The target is a helicase associated domain-containing protein from Streptomycetaceae.

Target sequence: MAFRSAVSAPAAAGPEVSHAEKEQRNLATAAQFRAREGHLNVPRKHKETLALPDGTTVEVGLGLFITNSRSHCGDIPAARAARLTELGMRWA

Starting nanobody, numbered sequentially along the chain: QVQLQESGGGLVQAGGSLRLSCAASGSDISNNLMGWYRQAPGKQREFVAISRSGQTEYAGSVKGRFTISRDNAKNTVYLQMNSLEPEDTAVYYCNVLRKGTEYWGQGTQVTVSA

A model of the two together, with the target as the first chain:
Amino acid sequence: MAFRSAVSAPAAAGPEVSHAEKEQRNLATAAQFRAREGHLNVPRKHKETLALPDGTTVEVGLGLFITNSRSHCGDIPAARAARLTELGMRWA
Amino acid sequence: QVQLQESGGGLVQAGGSLRLSCAASGSDISNNLMGWYRQAPGKQREFVAISRSGQTEYAGSVKGRFTISRDNAKNTVYLQMNSLEPEDTAVYYCNVLRKGTEYWGQGTQVTVSA
Repeated sequence: MAFRSAVSAPAAAGPEVSHAEKEQRNLATAAQFRAREGHLNVPRKHKETLALPDGTTVEVGLGLFITNSRSHCGDIPAARAARLTELGMRWA
Repeated sequence: QVQLQESGGGLVQAGGSLRLSCAASGSDISNNLMGWYRQAPGKQREFVAISRSGQTEYAGSVKGRFTISRDNAKNTVYLQMNSLEPEDTAVYYCNVLRKGTEYWGQGTQVTVSA
């Protein structure tokens, strides 16, 4: 919602989501998973359901997000690294 | 392999300042993501500040009071902590993220008395 400016929602935003929006969703599902499970050891194929502000839901590939972040931990955005580390991410 | 050594912790009165250092050895970390985290007794480790190639981020609770900086020639990252409050009391850890791994220092205790 914060990354959309439209007052109306003519067509569903379709498949195109900005990089910033995708990042925000990934981090939100990481926090959601951690809050529920008490850890961030996410199975690689795990998908996490996220409720959006407009009342719809999306499925986020959280397992892949975590796996890819670990594999590229030297190159990912600083804010992502900081947030995942705070949530208990194990980088090794 | 990278080894990290924190220093500069200690006891300080509220309103005071401290400067933490994190010296890295074993590899040049100029292009790596380096950060400071802290853990108070009974609390989860929390993010404080992080730096890579001029990019910086701060936790909201320390923004405006703490400053991360780097001396790449000394392979060292610093945390300048101003306007310290008792809630800043914690063990402060330095961290480096490299491809496929992370390194942590042993930590330095910061204690802020009322």

All structures and binding outcomes here are computed predictions, and none has been measured.

## Step 1: L33G

L33G is predicted to diminish affinity relative to the starting design. The binder's L33, in CDR1, rests against A78 in a target helix. Glycine removes that nonpolar side chain, and the variant cannot be placed reliably on the target. Position 33 probably needs some bulk, and the starting design remains the parent sequence.

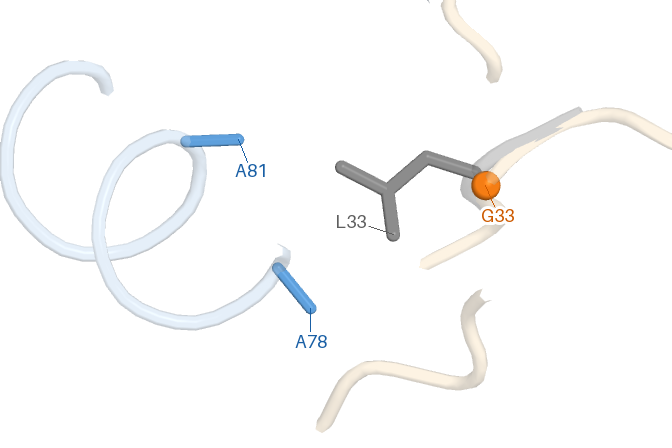
L33G laid onto the earlier pose, with the old side chain in gray, the new residue in orange and target A78 and A81 in blue. These views use one predicted model apiece and draw its polar contacts as dashes; the text follows the consensus of the predictions, so the two can differ.

## Step 2: L97W

With L97W, the binder is expected to grip the target less well. L97 in CDR3 lies against the target's loop residue W91. Tryptophan could in principle stack there, but no dependable complex emerges, perhaps because the rigid ring needs more room than leucine.

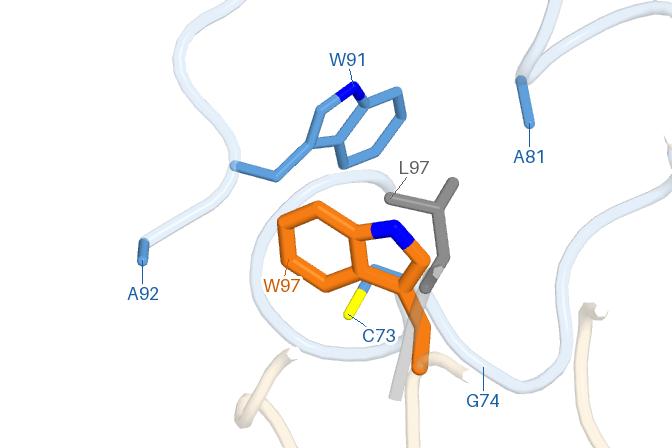
L97W beside target C73, G74, A81, W91 and A92.

## Step 3: L97W/G100Y/E102D

With L97W/G100Y/E102D applied, modelled binding is reduced. In the parent sequence's CDR3, G100 grazes target C73, W91 and A92, while E102 both touches and hydrogen-bonds to W91. The variant adds aromatic bulk and shortens the acid, and its placement is uncertain. The accompanying replacements evidently do not rescue L97W.

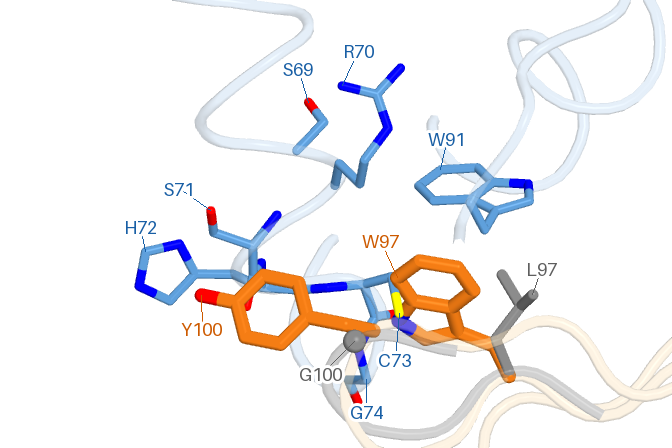
G100Y and L97W laid onto the earlier pose, near target S69 through G74 and W91.

## Step 4: R52K

The R52K variant is predicted to perform worse than the parent sequence. R52 in CDR2 hydrogen-bonds to the backbone of target G74 and I76 and lies along D75. Lysine keeps the charge but lacks arginine's broad array of donors, and it yields no convincing binding mode. Positive charge alone seems insufficient here.

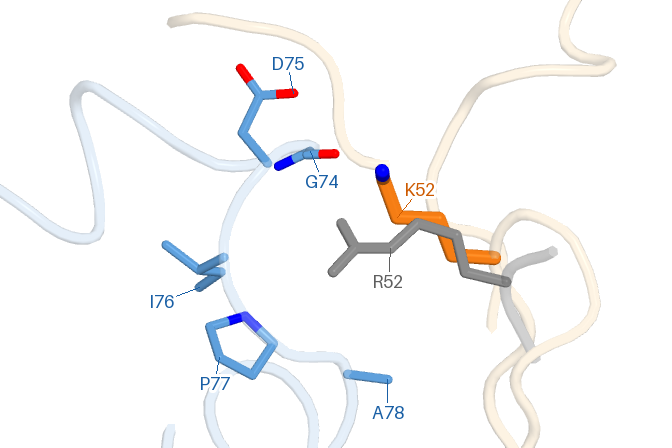
R52K beside target G74 through A78.

## Step 5: I50L/E57S/T101I

The I50L/E57S/T101I variant shows poorer predicted binding. In CDR2, I50 sits on target A78 and A82 and E57 on A79, while T101 in CDR3 only brushes W91. Reshaping one helix contact and shortening another may loosen the fit, but the variant's position is unresolved and the effects cannot be separated.

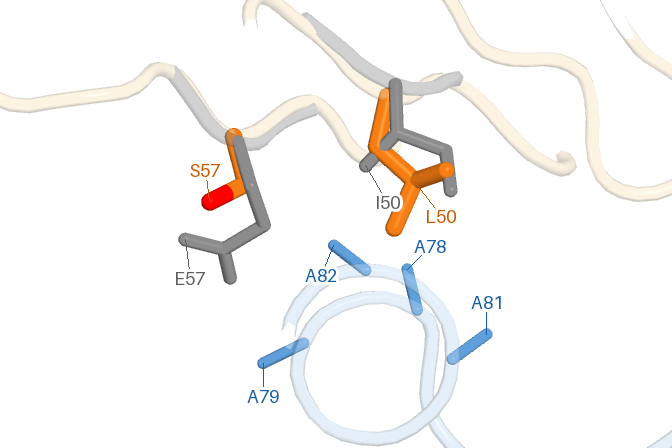
I50L and E57S laid onto the earlier pose, against target A78, A79, A81 and A82.

## Step 6: I50Q/E102D

For I50Q/E102D, the prediction is worse binding. Glutamine brings a polar amide to where isoleucine covers target A78 and A82, and aspartate may be too short for E102's hydrogen bond to target W91. Either could explain the lack of a reliable complex. The parent sequence is still the starting design.

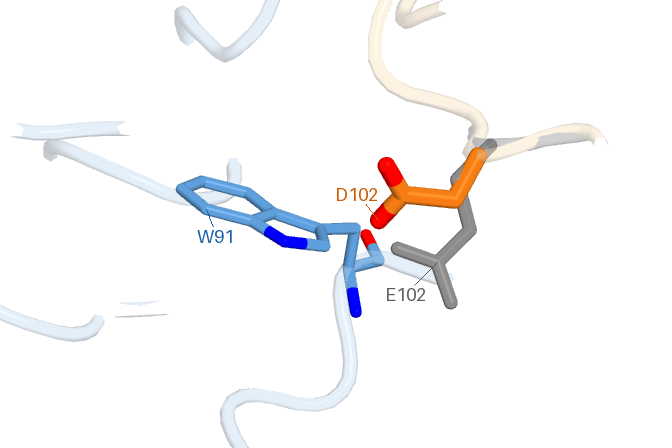
E102D laid onto the earlier pose, next to target W91.

## Step 7: R52T

R52T greatly improves predicted affinity and becomes the parent sequence. Where arginine bonded to the backbone of target G74 and I76, threonine bonds to that of C73 and G74 and touches A78.

The binder also shifts. Its L33 moves from target A78 to C73 and W91, its I50 trades A78 for A81, and its F47 loses a backbone hydrogen bond to E86. A short hydroxyl side chain plausibly lets the target loop settle against CDR2 in a way that long arginine and lysine do not.

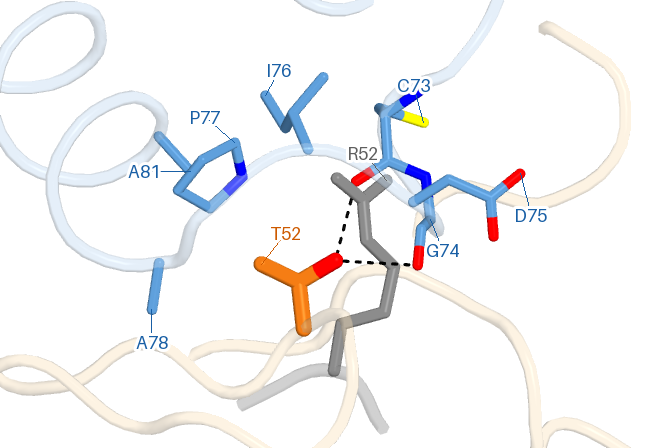
R52T with the old binder laid onto the new pose, beside target C73 through A78 and A81.

## Step 8: S53K/T101R

With S53K/T101R, the modelled grip on the target weakens. S53 in CDR2 makes a backbone-to-backbone hydrogen bond with target G74, bonds to the backbone of D75 and I76, and rests on D75. K53 only skims G74 and D75, and R101 grazes A92 where threonine had no steady contact.

The binder's T52 also switches its bonding from target C73 and G74 to I76, and L97 leaves A92. The looser hold on the loop may explain the decline, and the pair is not kept.

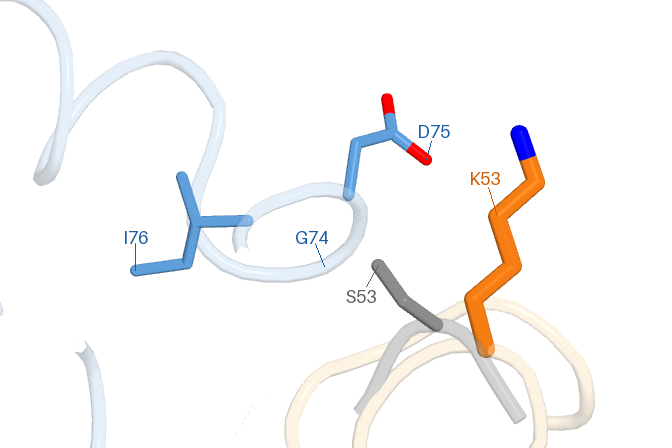
S53K beside target G74, D75 and I76.

## Step 9: S53K/E57D

With S53K/E57D applied, predicted binding is enhanced, and both replacements enter the parent sequence. K53 gives up serine's contacts with target D75 and I76 but here keeps the backbone bond to G74. T52 again switches to target I76, and D57 covers A78, A79 and A82 just as glutamate did.

The shorter acid may sit more neatly on these alanines. However, S53K has a different partner here than in step 8, so neither replacement is isolated.

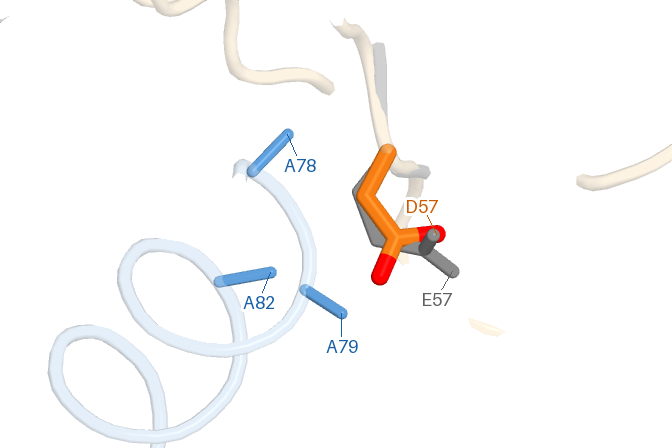
E57D against target A78, A79 and A82.

## Step 10: D28T

The D28T variant is predicted to perform on par with the parent sequence. Neither residue at this CDR1 position makes steady contact with the target, which probably explains why losing the charge matters little. D28 stays.

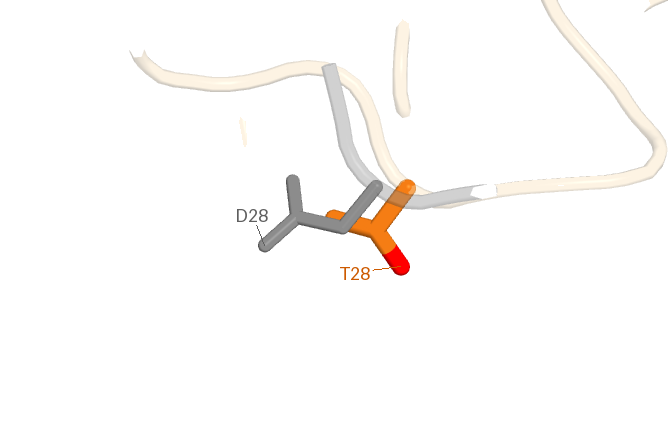
D28T, with no target residue close enough to be drawn.

## Step 11: I50L

The I50L variant shows poorer computed binding and is set aside. Leucine keeps isoleucine's contacts with target A81 and A82 and adds A78, but the binder's T52 loses both its hydrogen bond and its packing with target I76. Moving the side chain's branch point seems to disturb the neighboring loop contact, at a cost that extra helix coverage does not repay.

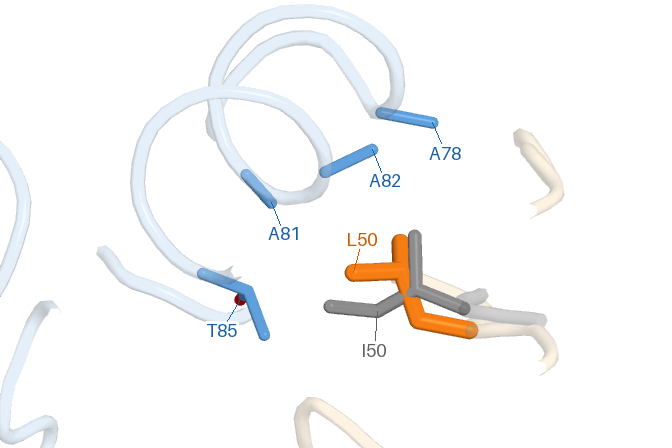
I50L against target A78, A81, A82 and T85.

## Step 12: K53A/D57T

For K53A/D57T, much worse binding is expected. K53 bonds to target G74 through its backbone, which alanine could also do, and D57 lies across target A78, A79 and A82. The variant nevertheless has no trustworthy placement. Both charges are removed and position 57 gains a branch near the backbone, but the contacts do not show which matters.

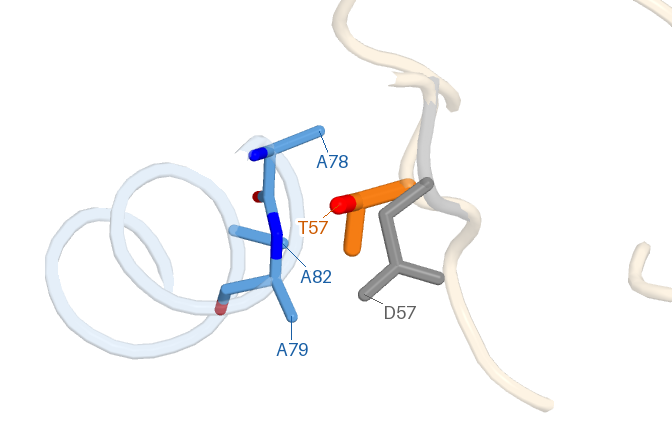
D57T laid onto the earlier pose, near target A78, A79 and A82.

## Step 13: L33I/I50Y/L97W

L33I/I50Y/L97W sharply diminishes predicted affinity. In the parent sequence, L33 and L97 share target C73 and W91, L97 also reaches A92, and I50 covers A81 and A82. The variant keeps these positions largely hydrophobic but changes their shape and adds large rings. Crowding could explain why it finds no clear binding mode.

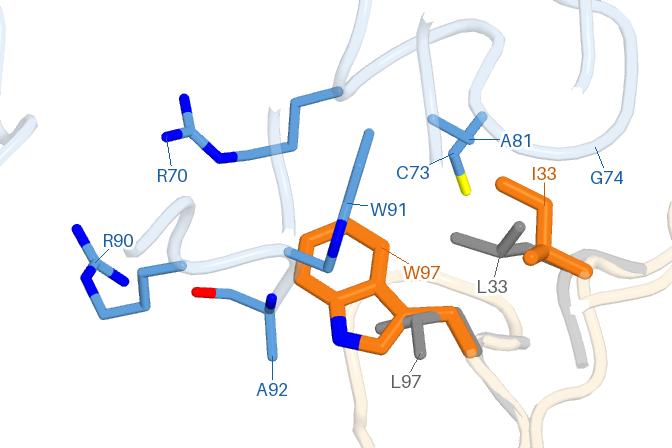
L97W and L33I laid onto the earlier pose, with nearby target residues including C73, A81, W91 and A92.

## Step 14: L33I

With L33I alone, the binder is predicted to grip the target far less well. Leucine fits against target C73 and W91, whereas its isomer gives no reliable complex. This replacement could therefore account for step 13 without help from the aromatics. Together with L33G, it suggests that position 33 needs leucine's particular shape and reach.

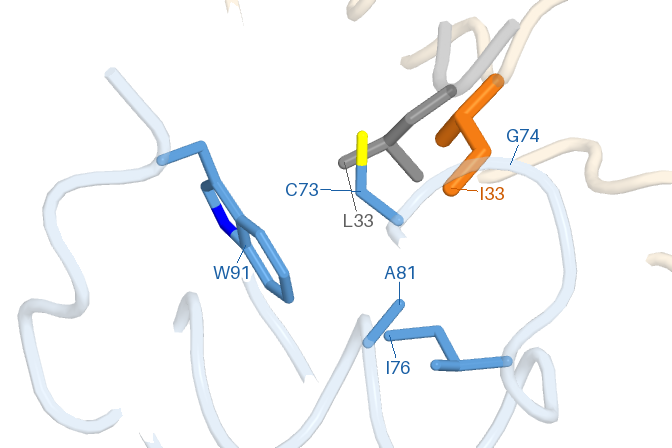
L33I near target C73, G74, I76, A81 and W91.

## Step 15: T52P/T56R/L97E

With T52P/T56R/L97E applied, modelled binding is greatly reduced. Proline touches target G74, A78 and A81 but cannot donate threonine's hydrogen bond to I76. R56 in CDR2 only grazes A78, as threonine did. E97 keeps leucine's contacts with target C73, W91 and A92 but sets a charge against that mostly nonpolar patch. Each replacement may contribute.

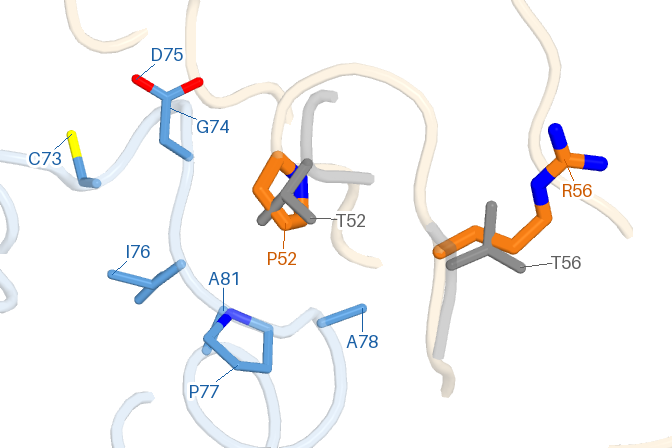
T52P and T56R beside target C73 through A78 and A81.

## Step 16: L97I/K99R/T101R

The L97I/K99R/T101R variant is predicted to outperform the parent sequence and replaces it. I97 holds target C73 and W91 but lets go of A92, which R101 now lightly touches. Position 99 has no steady contact as either lysine or arginine. These modest CDR3 changes do not clearly explain the gain, and no single replacement can be credited.

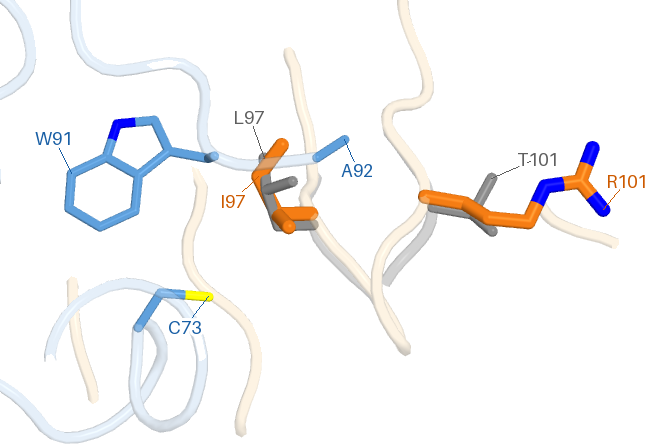
L97I and T101R near target C73, W91 and A92.

## Step 17: T56I

The T56I variant shows far poorer predicted binding. Both side chains make only glancing contact with target A78, so the contacts do not explain the drop. Threonine's hydroxyl may help shape CDR2, an idea consistent with step 15, where T56R also removes it.

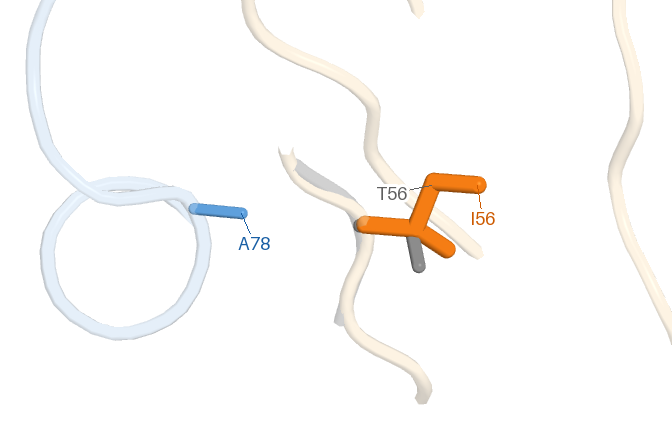
T56I next to target A78.

## Step 18: T52S/D57Q

For T52S/D57Q, the model points to worse binding, and the pair is not kept. Serine retains the hydrogen bond to the backbone of target I76 but packs against A78 instead of I76. Q57 covers the same target alanines as aspartate.

The binder's K53 gains contact with target D75 and I76, while its F47 leaves T85 and its Q55 stops packing against A78. Losing threonine's methyl or aspartate's compact acid may weaken the hold on the helix.

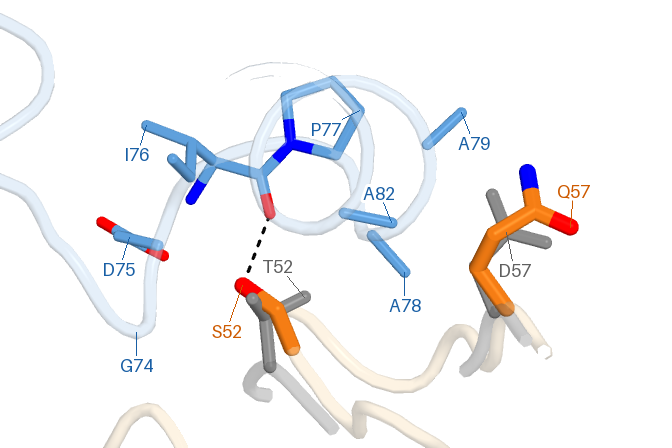
T52S and D57Q beside target G74 through A79 and A82.

## What the target wants

The best design comes from step 16 and carries R52T/S53K/E57D/L97I/K99R/T101R. It is predicted to bind far better than the starting design, with a confidently modelled interface.

Final sequence: QVQLQESGGGLVQAGGSLRLSCAASGSDISNNLMGWYRQAPGKQREFVAISTKGQTDYAGSVKGRFTISRDNAKNTVYLQMNSLEPEDTAVYYCNVIRRGREYWGQGTQVTVSA

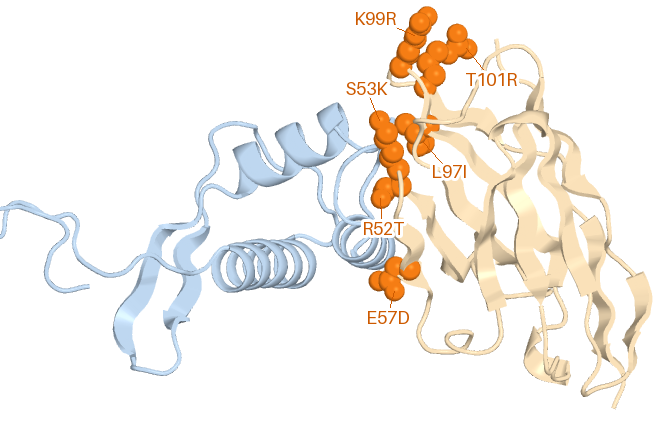
The final complex, with the target in pale blue, the binder in pale orange and side chains that differ from the start as orange spheres.

Along the target's G74 to I76 loop, the predictions favor hydrogen bonds to the backbone. Threonine at binder position 52 is the clearest single gain, and it ends up bonded to I76 while the main chain of K53 pairs with G74. Against target C73 and W91, they favor medium aliphatic side chains: leucine at 33, and isoleucine or leucine at 97.

On the target's alanine-rich helix, the preferred binder has I50 over A81 and A82 and D57 across A78, A79 and A82, although aspartate is never tested alone. Its Q55 rests on target P77 and A78 and bonds to the A78 backbone. In the framework, Y37 meets target T85, and F47 meets A82, T85 and E86. T56 is worth keeping despite its faint contact.

The predictions argue against long basic side chains at 52, tryptophan at 97, glycine or isoleucine at 33, leucine at 50 and isoleucine at 56. Proline at 52, tyrosine or glutamine at 50 and glutamate at 97 appear only in combinations predicted to bind worse, so the case against them is less certain.